Scientist: The target is an HPt domain-containing protein from Vibrio, possibly just one domain of it: MADLQYFQPARVADMVGEENVGEMLSGYLTSLGESLSQLQLYWQEGDVQHVRMTSHRMKSSARFIGADELAEVLQKIETDSLNEANNICAQTTQLSVVEQWCHELTREINHYLDSAS

The starting design is a 66-residue minibinder: MEEKRERKERIKRALIRFIEEQISDEETKKELRKAVESFFRNIDDPDDPESRRKLLRLLKAILSAQ

Predicted complex (target, then binder):
Amino acid sequence: MADLQYFQPARVADMVGEENVGEMLSGYLTSLGESLSQLQLYWQEGDVQHVRMTSHRMKSSARFIGADELAEVLQKIETDSLNEANNICAQTTQLSVVEQWCHELTREINHYLDSAS
Amino acid sequence: MEEKRERKERIKRALIRFIEEQISDEETKKELRKAVESFFRNIDDPDDPESRRKLLRLLKAILSAQ
């Protein structure tokens, strides 16, 4: 249990107060689920431009709640998508990494919300 | 104290950056920027519970505008 910080509720509390962190995180989870679905669809379509745009947006919101590891994975996708020689949508490796982080992050946020209630 | 003013400015800048990066529709972006500017203009203490609830509602609106 060395890594306790999939996200940083203290960063959220600094903005909206501890009493409002749960509601903010719940809103983030809804947005995250929708964004992941969009990313998966664009990846299947080979739409590299929209993969880049969606990854950029997901990265920004992840940083907002202190999910810096997910943000780093999304940053790499965004960077790699700028070079067509990488053909990132031809492989699902990077998408699977994002999916795994999103699933773990969702689980950890829900655990936090259950413990705080 | 300059700490409250600096904190307000830091949060405001973070929200403006978020809007610029998240929202592609120019009219929506403009409206949300105005809402953020108005919010921070109209509060004295960012730690006041009423101010925190208003900021929470603003953040939820920004996230929903995706």
């Amino acid at each position: 249990m060395a890594d306790l910080q999939y996200f940083q509720p203290a960063r959220v509390a600094d903005m909206v107060g501890e009493e409002n962190v749960g509601e903010m995180l719940s809103g983030y989870l809804t947005s995250l689920g929708e964004s992941l679905s969009q990313l998966q669809l664009y990846w299947q379509e080979g739409d590299v431009q929209h993969v880049r745009m969606t990854s950029h947006r997901m990265k920004s919101s992840a940083r907002f709640i202190g999910a810096d590891e997910l943000a780093e994975v999304l940053q790499k996708i965004e960077t790699d998508s700028l070079n067509e020689a990488n053909n990132i949508c031809a492989q699902t490796t990077q998408l699977s990494v994002v999916e795994q982080w999103c699933h773990e992050l969702t689980r950890e946020i829900n655990h936090y919300l259950d413990s705080a209630s | 104290m300059e700490e409250k003013r600096e904190r307000k400015e830091r949060i405001k800048r973070a929200l403006i950056r978020f809007i610029e990066e998240q929202i592609s529709d120019e009219e929506t972006k403009k409206e949300l920027r105005k809402a953020v500017e108005s919010f921070f203009r109209n509060i004295d203490d960012p730690d006041d519970p009423e101010s925190r609830r208003k900021l929470l509602r603003l953040l939820k609106a920004i996230l929903s505008a995706q």

Where do they meet?

Colleague: On a mostly helical surface. The binder's first helix lies against target D14, M15, R57, S60 and F64. Its third helix covers target V16, M24 and F64, with salt bridges to the acidic E19 and E23 alongside. All structures and binding outcomes here are computed, not measured.

Scientist: Which direction does binding move with L59M in the binder?

Colleague: Upward, in the prediction. This third-helix leucine rests on target M24 and F64, whereas methionine touches M15 and M24. Its longer, more flexible side chain may fit this hydrophobic patch better. L59M is carried forward.

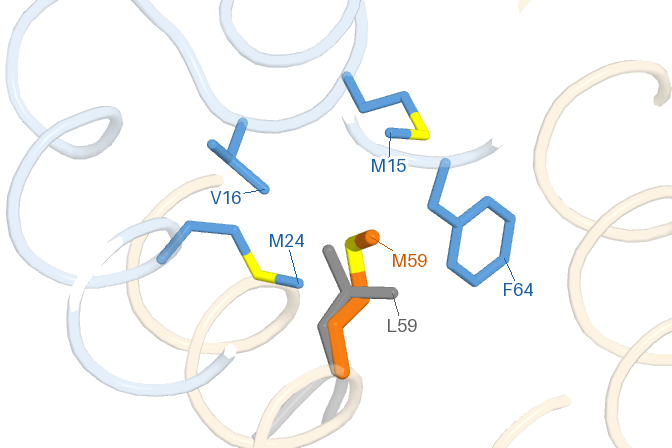
L59M beside target M15, V16, M24 and F64, with the old side chain gray, the new one orange and target residues blue. The close-ups each come from a single predicted structure, whose polar contacts are dashed; the discussion ignores those that don't recur across predictions.

Scientist: Could R52Q boost binding?

Colleague: No, predicted binding drops sharply. Binder R52, in the third helix, lies against target V16 and G17 and forms a salt bridge with E19. Glutamine is shorter and neutral, so losing that charge pair is a plausible cause, though the mutant cannot be placed reliably. R52 stays.

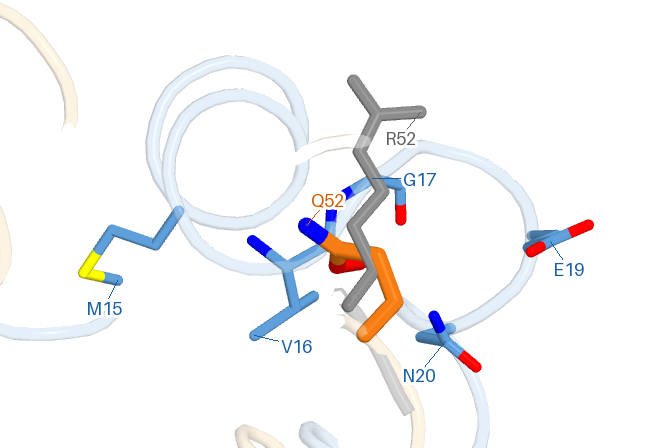
R52Q with target M15, V16, G17, E19 and N20.

Scientist: What consequence does K60R have?

Colleague: Modelled binding becomes weaker. Lysine and arginine at this third-helix position both lean on target E23 and form a salt bridge with it, so the contacts don't explain the loss. The lysine is kept.

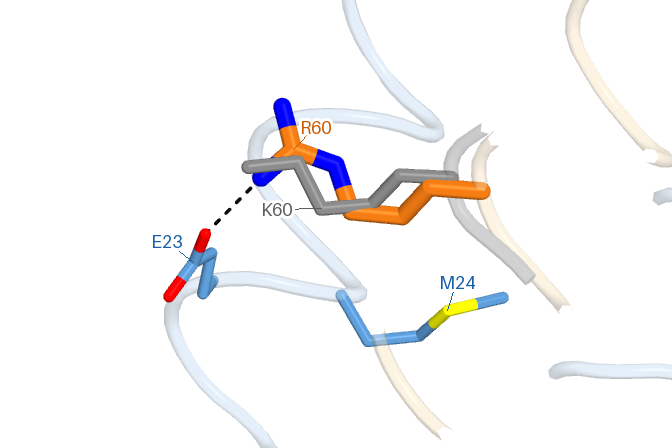
K60R with target E23 and M24.

Scientist: Describe what Q66E does to predicted affinity.

Colleague: It falls. Q66, in the binder's terminal loop, hydrogen-bonds to target S31 and touches R57. Glutamate still touches that arginine but gains no salt bridge and loses the serine bond. A hydrogen bond from binder R53 to target N20 also disappears. The new charge apparently fails to repay these losses, and Q66 remains.

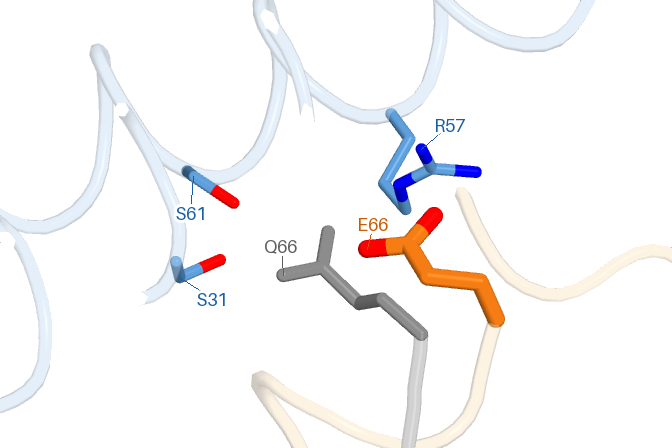
Q66E with target S31, R57 and S61.

Scientist: Does L56A reduce how well the binder holds on?

Colleague: Yes, the predicted hold is reduced. Binder L56 sits in the third helix among target V16, N20, E23 and M24. Alanine probably leaves that space underfilled, although there is no dependable bound structure to confirm it. The change is dropped.

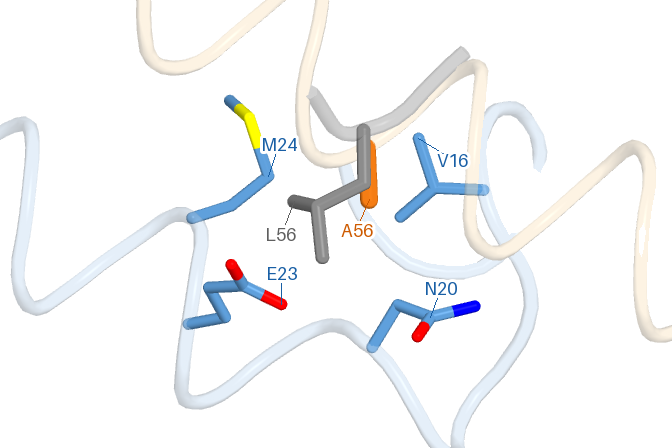
L56A with target V16, N20, E23 and M24.

Scientist: If we make P49D, do we lose affinity?

Colleague: Yes, computed affinity falls. Binder P49, early in the third helix, only grazes target E19. An aspartate there might repel that glutamate, but the mutant's placement is too uncertain to say. Proline stays.

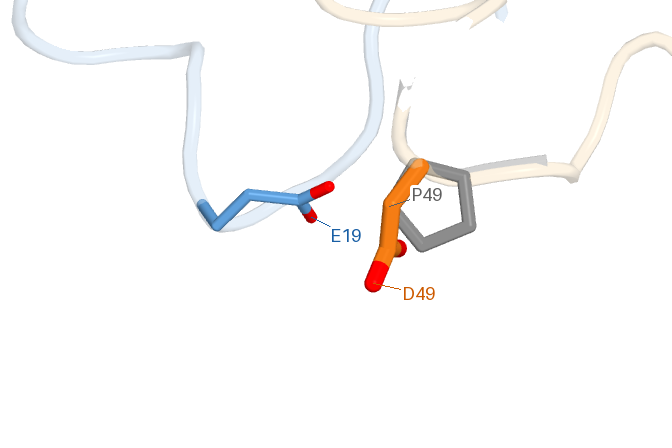
P49D with target E19.

Scientist: Which way does binding move with L15I?

Colleague: Downward, by the prediction. Binder L15, in the first helix, rests against target F64. Isoleucine is similarly hydrophobic but branches nearer the backbone, which may suit the ring or the helix less well. With no trustworthy arrangement for the mutant, that remains a guess. L15 is retained.

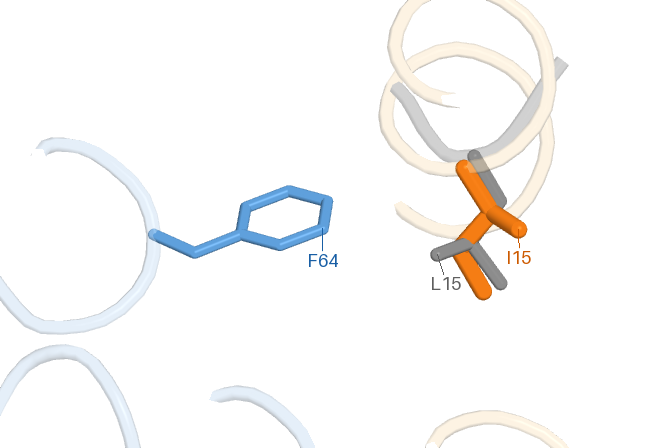
L15I laid onto the earlier design's pose, with target F64.

Scientist: Could K60A strengthen binding?

Colleague: No, it is expected to weaken binding greatly. Alanine has neither the charge nor the reach that binder K60 offers target E23, and how this mutant would sit is unclear. Since arginine keeps the salt bridge and costs less, positive charge seems important here, though not sufficient. K60 stays.

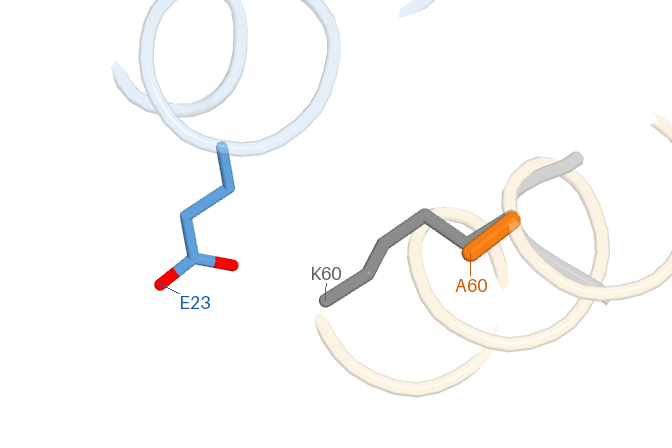
K60A with target E23.

Scientist: What does L56F do to binding?

Colleague: Predicted binding becomes much weaker. A rigid aromatic ring may be too bulky for the leucine's place among target V16, N20, E23 and M24, though no reliable complex emerges to show it. The best design so far still carries only L59M.

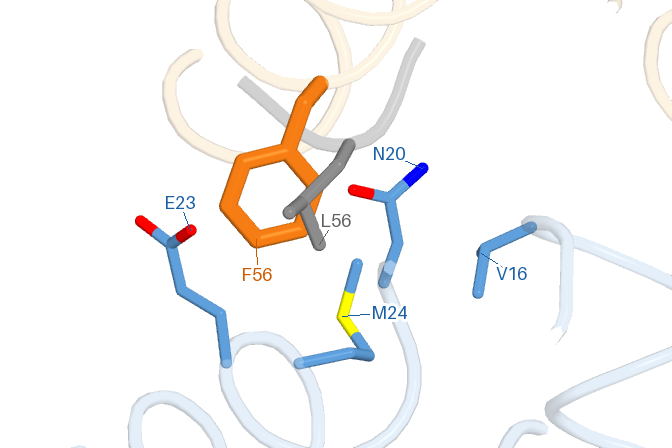
L56F with target V16, N20, E23 and M24.

Scientist: How does predicted affinity respond to Q22T?

Colleague: It rises by a lot. Binder Q22, in the first helix, hydrogen-bonds to target H56, S60 and the backbone of R57. Threonine gives up those bonds and simply rests against R57. Meanwhile binder E21 gains a hydrogen bond to target S60, and binder M59 adds contact with target V16 and F64.

The shorter side chain may let the binder settle better across the site, so a residue's own hydrogen bonds can be a poor guide to its value. Q22T joins L59M.

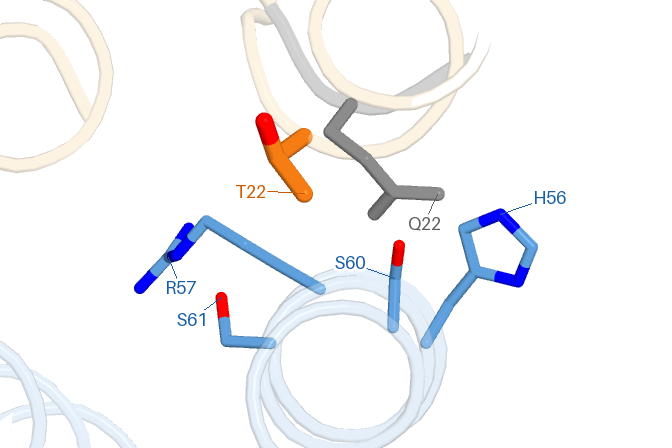
Q22T with target H56, R57, S60 and S61.

Scientist: Does M59V loosen the binder's hold?

Colleague: Yes, the modelled hold weakens. Binder M59 now spans target M15, V16, M24 and F64, while valine reaches only M24 and F64. Binder L55 shifts from target V16 to M15, and binder L63 loses target M24. As with leucine earlier, a shorter side chain seems to serve this patch less well. M59 is kept.

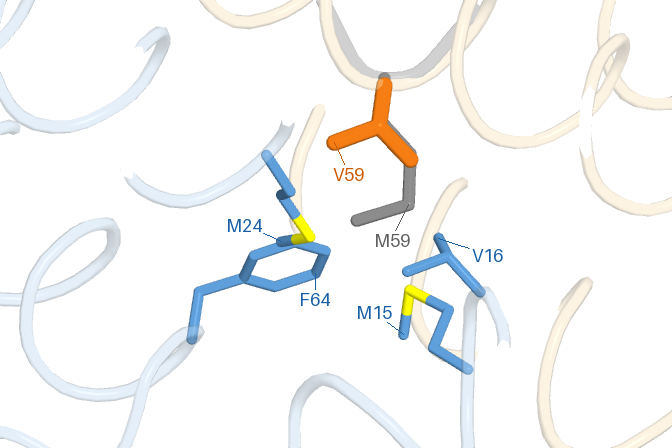
M59V with target M15, V16, M24 and F64.

Scientist: Do we lose affinity with L63T?

Colleague: Yes, predicted affinity falls steeply. Binder L63, late in the third helix, covers target M24 and G27. Glycine has no side chain, leaving room that a leucine can plausibly fill. The smaller, polar threonine only brushes target S31, and binder Q66 loses its hydrogen bond to that serine. L63 stays.

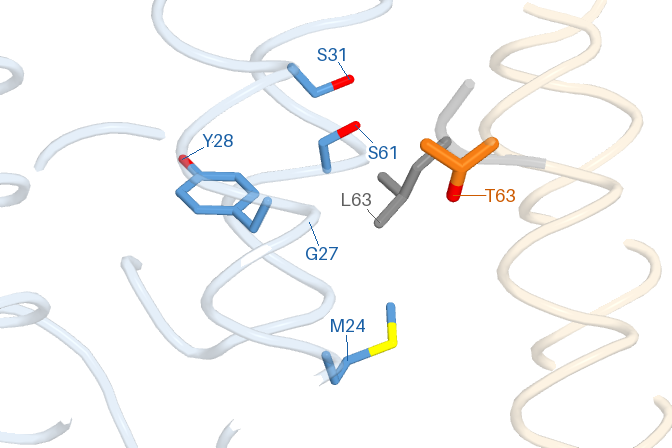
L63T with target M24, G27, Y28, S31 and S61.

Scientist: With Q22T in place, which direction does L56A take binding?

Colleague: Downward again in the prediction. Here the leucine touches target N20, E23 and M24, while alanine touches V16, N20 and M24. Binder R53 loses its hydrogen bond to target N20 and its salt bridge with E23, and binder L63 comes off target M24. This suggests that L56 also helps position its neighbours, and it is retained.

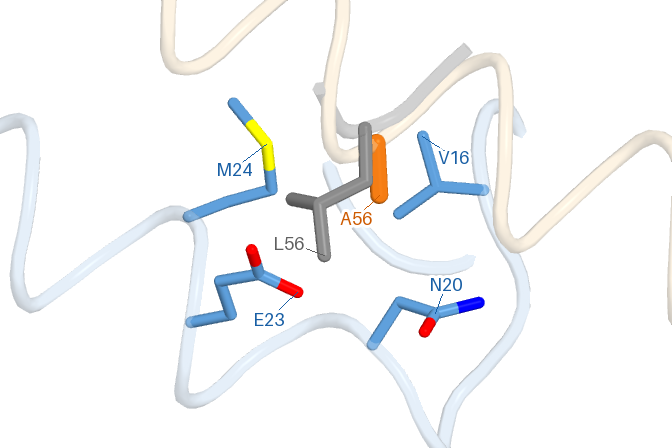
L56A with target V16, N20, E23 and M24.

Scientist: Could E21Y improve binding?

Colleague: No, computed binding is far weaker. Binder E21, in the first helix, lies against target S60 and hydrogen-bonds to it. With tyrosine those contacts give way to a bond from its own backbone to target H56. A carboxylate is a good acceptor for a serine hydroxyl, and the large ring probably cannot match that geometry. E21 remains.

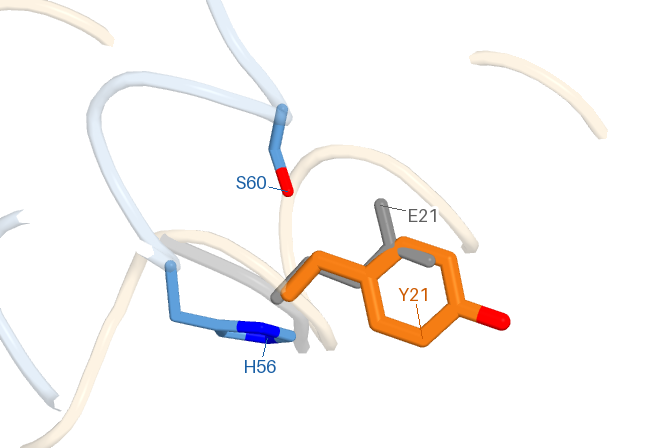
E21Y with target H56 and S60.

Scientist: What consequence does I11K have?

Colleague: Predicted binding becomes stronger. Binder I11, in the first helix, touches target M15. Lysine preserves that contact and adds hydrogen bonds to the backbone of target D14 and M15, while binder L55 moves from target V16 to M15. Lysine likely does double duty, packing with its carbon chain while its amino group reaches the backbone carbonyls. The best design so far becomes I11K+Q22T+L59M.

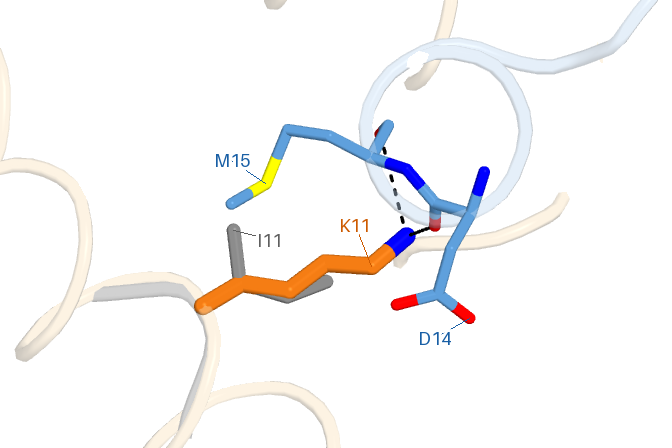
I11K with target D14 and M15.

Scientist: Describe the effect of F18Y on predicted affinity.

Colleague: It holds about steady. Either ring at this first-helix position lies against target S61 and F64. Tyrosine adds a hydrogen bond to S61, but binder L56 loses touch with target V16. These may offset each other, or the new bond may merely replace one to water. F18 is kept.

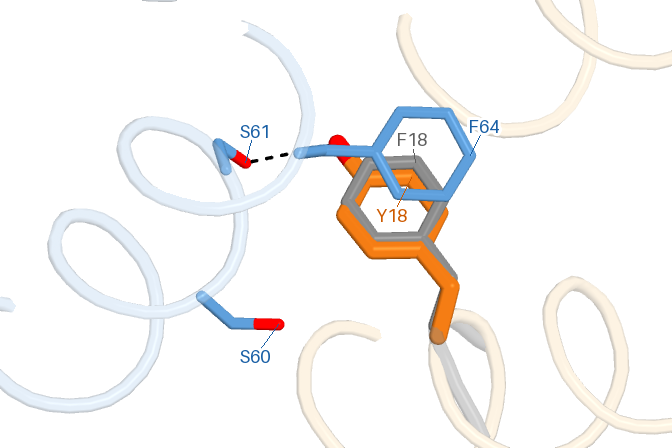
F18Y with target S60, S61 and F64.

Scientist: On this background, does L56F reduce the hold?

Colleague: Yes, the predicted hold is again greatly reduced. Phenylalanine touches target V16, N20, E23 and M24 just as leucine does, so the losses appear elsewhere. Binder K11 loses its bond to the backbone of target M15, binder K60 no longer nestles against target E23, and binder L63 leaves target M24. The ring may wedge the surfaces apart. Leucine stays.

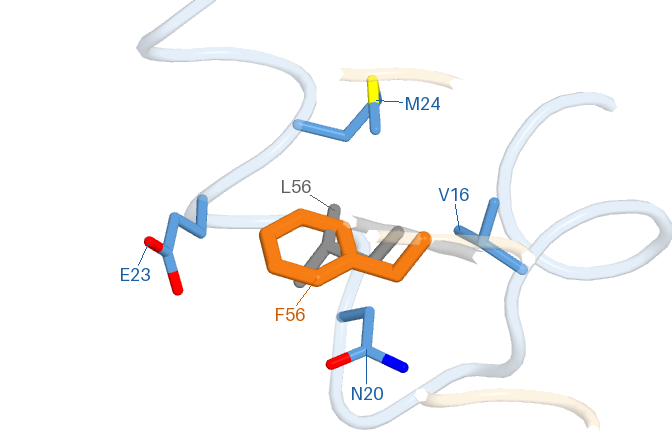
L56F with target V16, N20, E23 and M24.

Scientist: Which design comes out best overall?

Colleague: I11K+Q22T+L59M, which has a confidently modelled interface and is predicted to bind far better than the start. Its sequence is: MEEKRERKERKKRALIRFIEETISDEETKKELRKAVESFFRNIDDPDDPESRRKLLRLMKAILSAQ

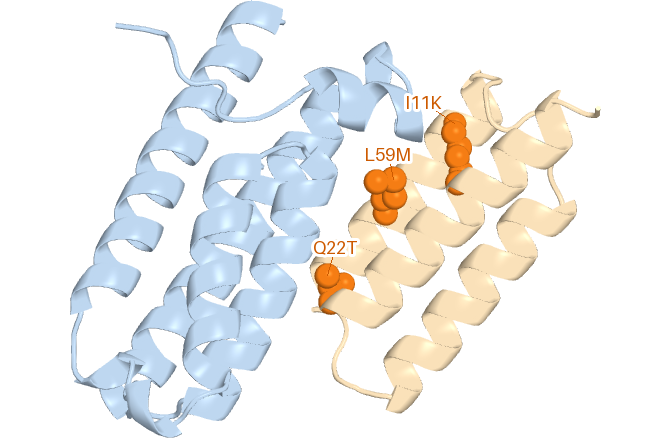
The whole final complex, with the target pale blue, the binder pale orange and the side chains that differ from the start as orange spheres.

Scientist: So what does this target want from a binder?

Colleague: The predictions favor well-fitted hydrophobic side chains over target M15, V16, M24 and F64. On the binder, that means a long, flexible methionine at 59 and leucines at 15, 56 and 63. At 18, phenylalanine and tyrosine do about equally well.

Around that core, they favor binder R52 facing target E19, binder K60 facing target E23, and binder K11 reaching the backbone of target D14 and M15. They also favor binder E21 bonded to target S60, a compact threonine at binder position 22, and binder Q66 against target S31 and R57.

They argue against removing the binder's positive charge at 52 or 60, adding an acid at 49 or 66, shrinking 56, 59 or 63, or placing an aromatic ring at 21 or 56. Even L15I and K60R lower predicted binding, so side-chain shape appears to matter here alongside charge and hydrophobicity.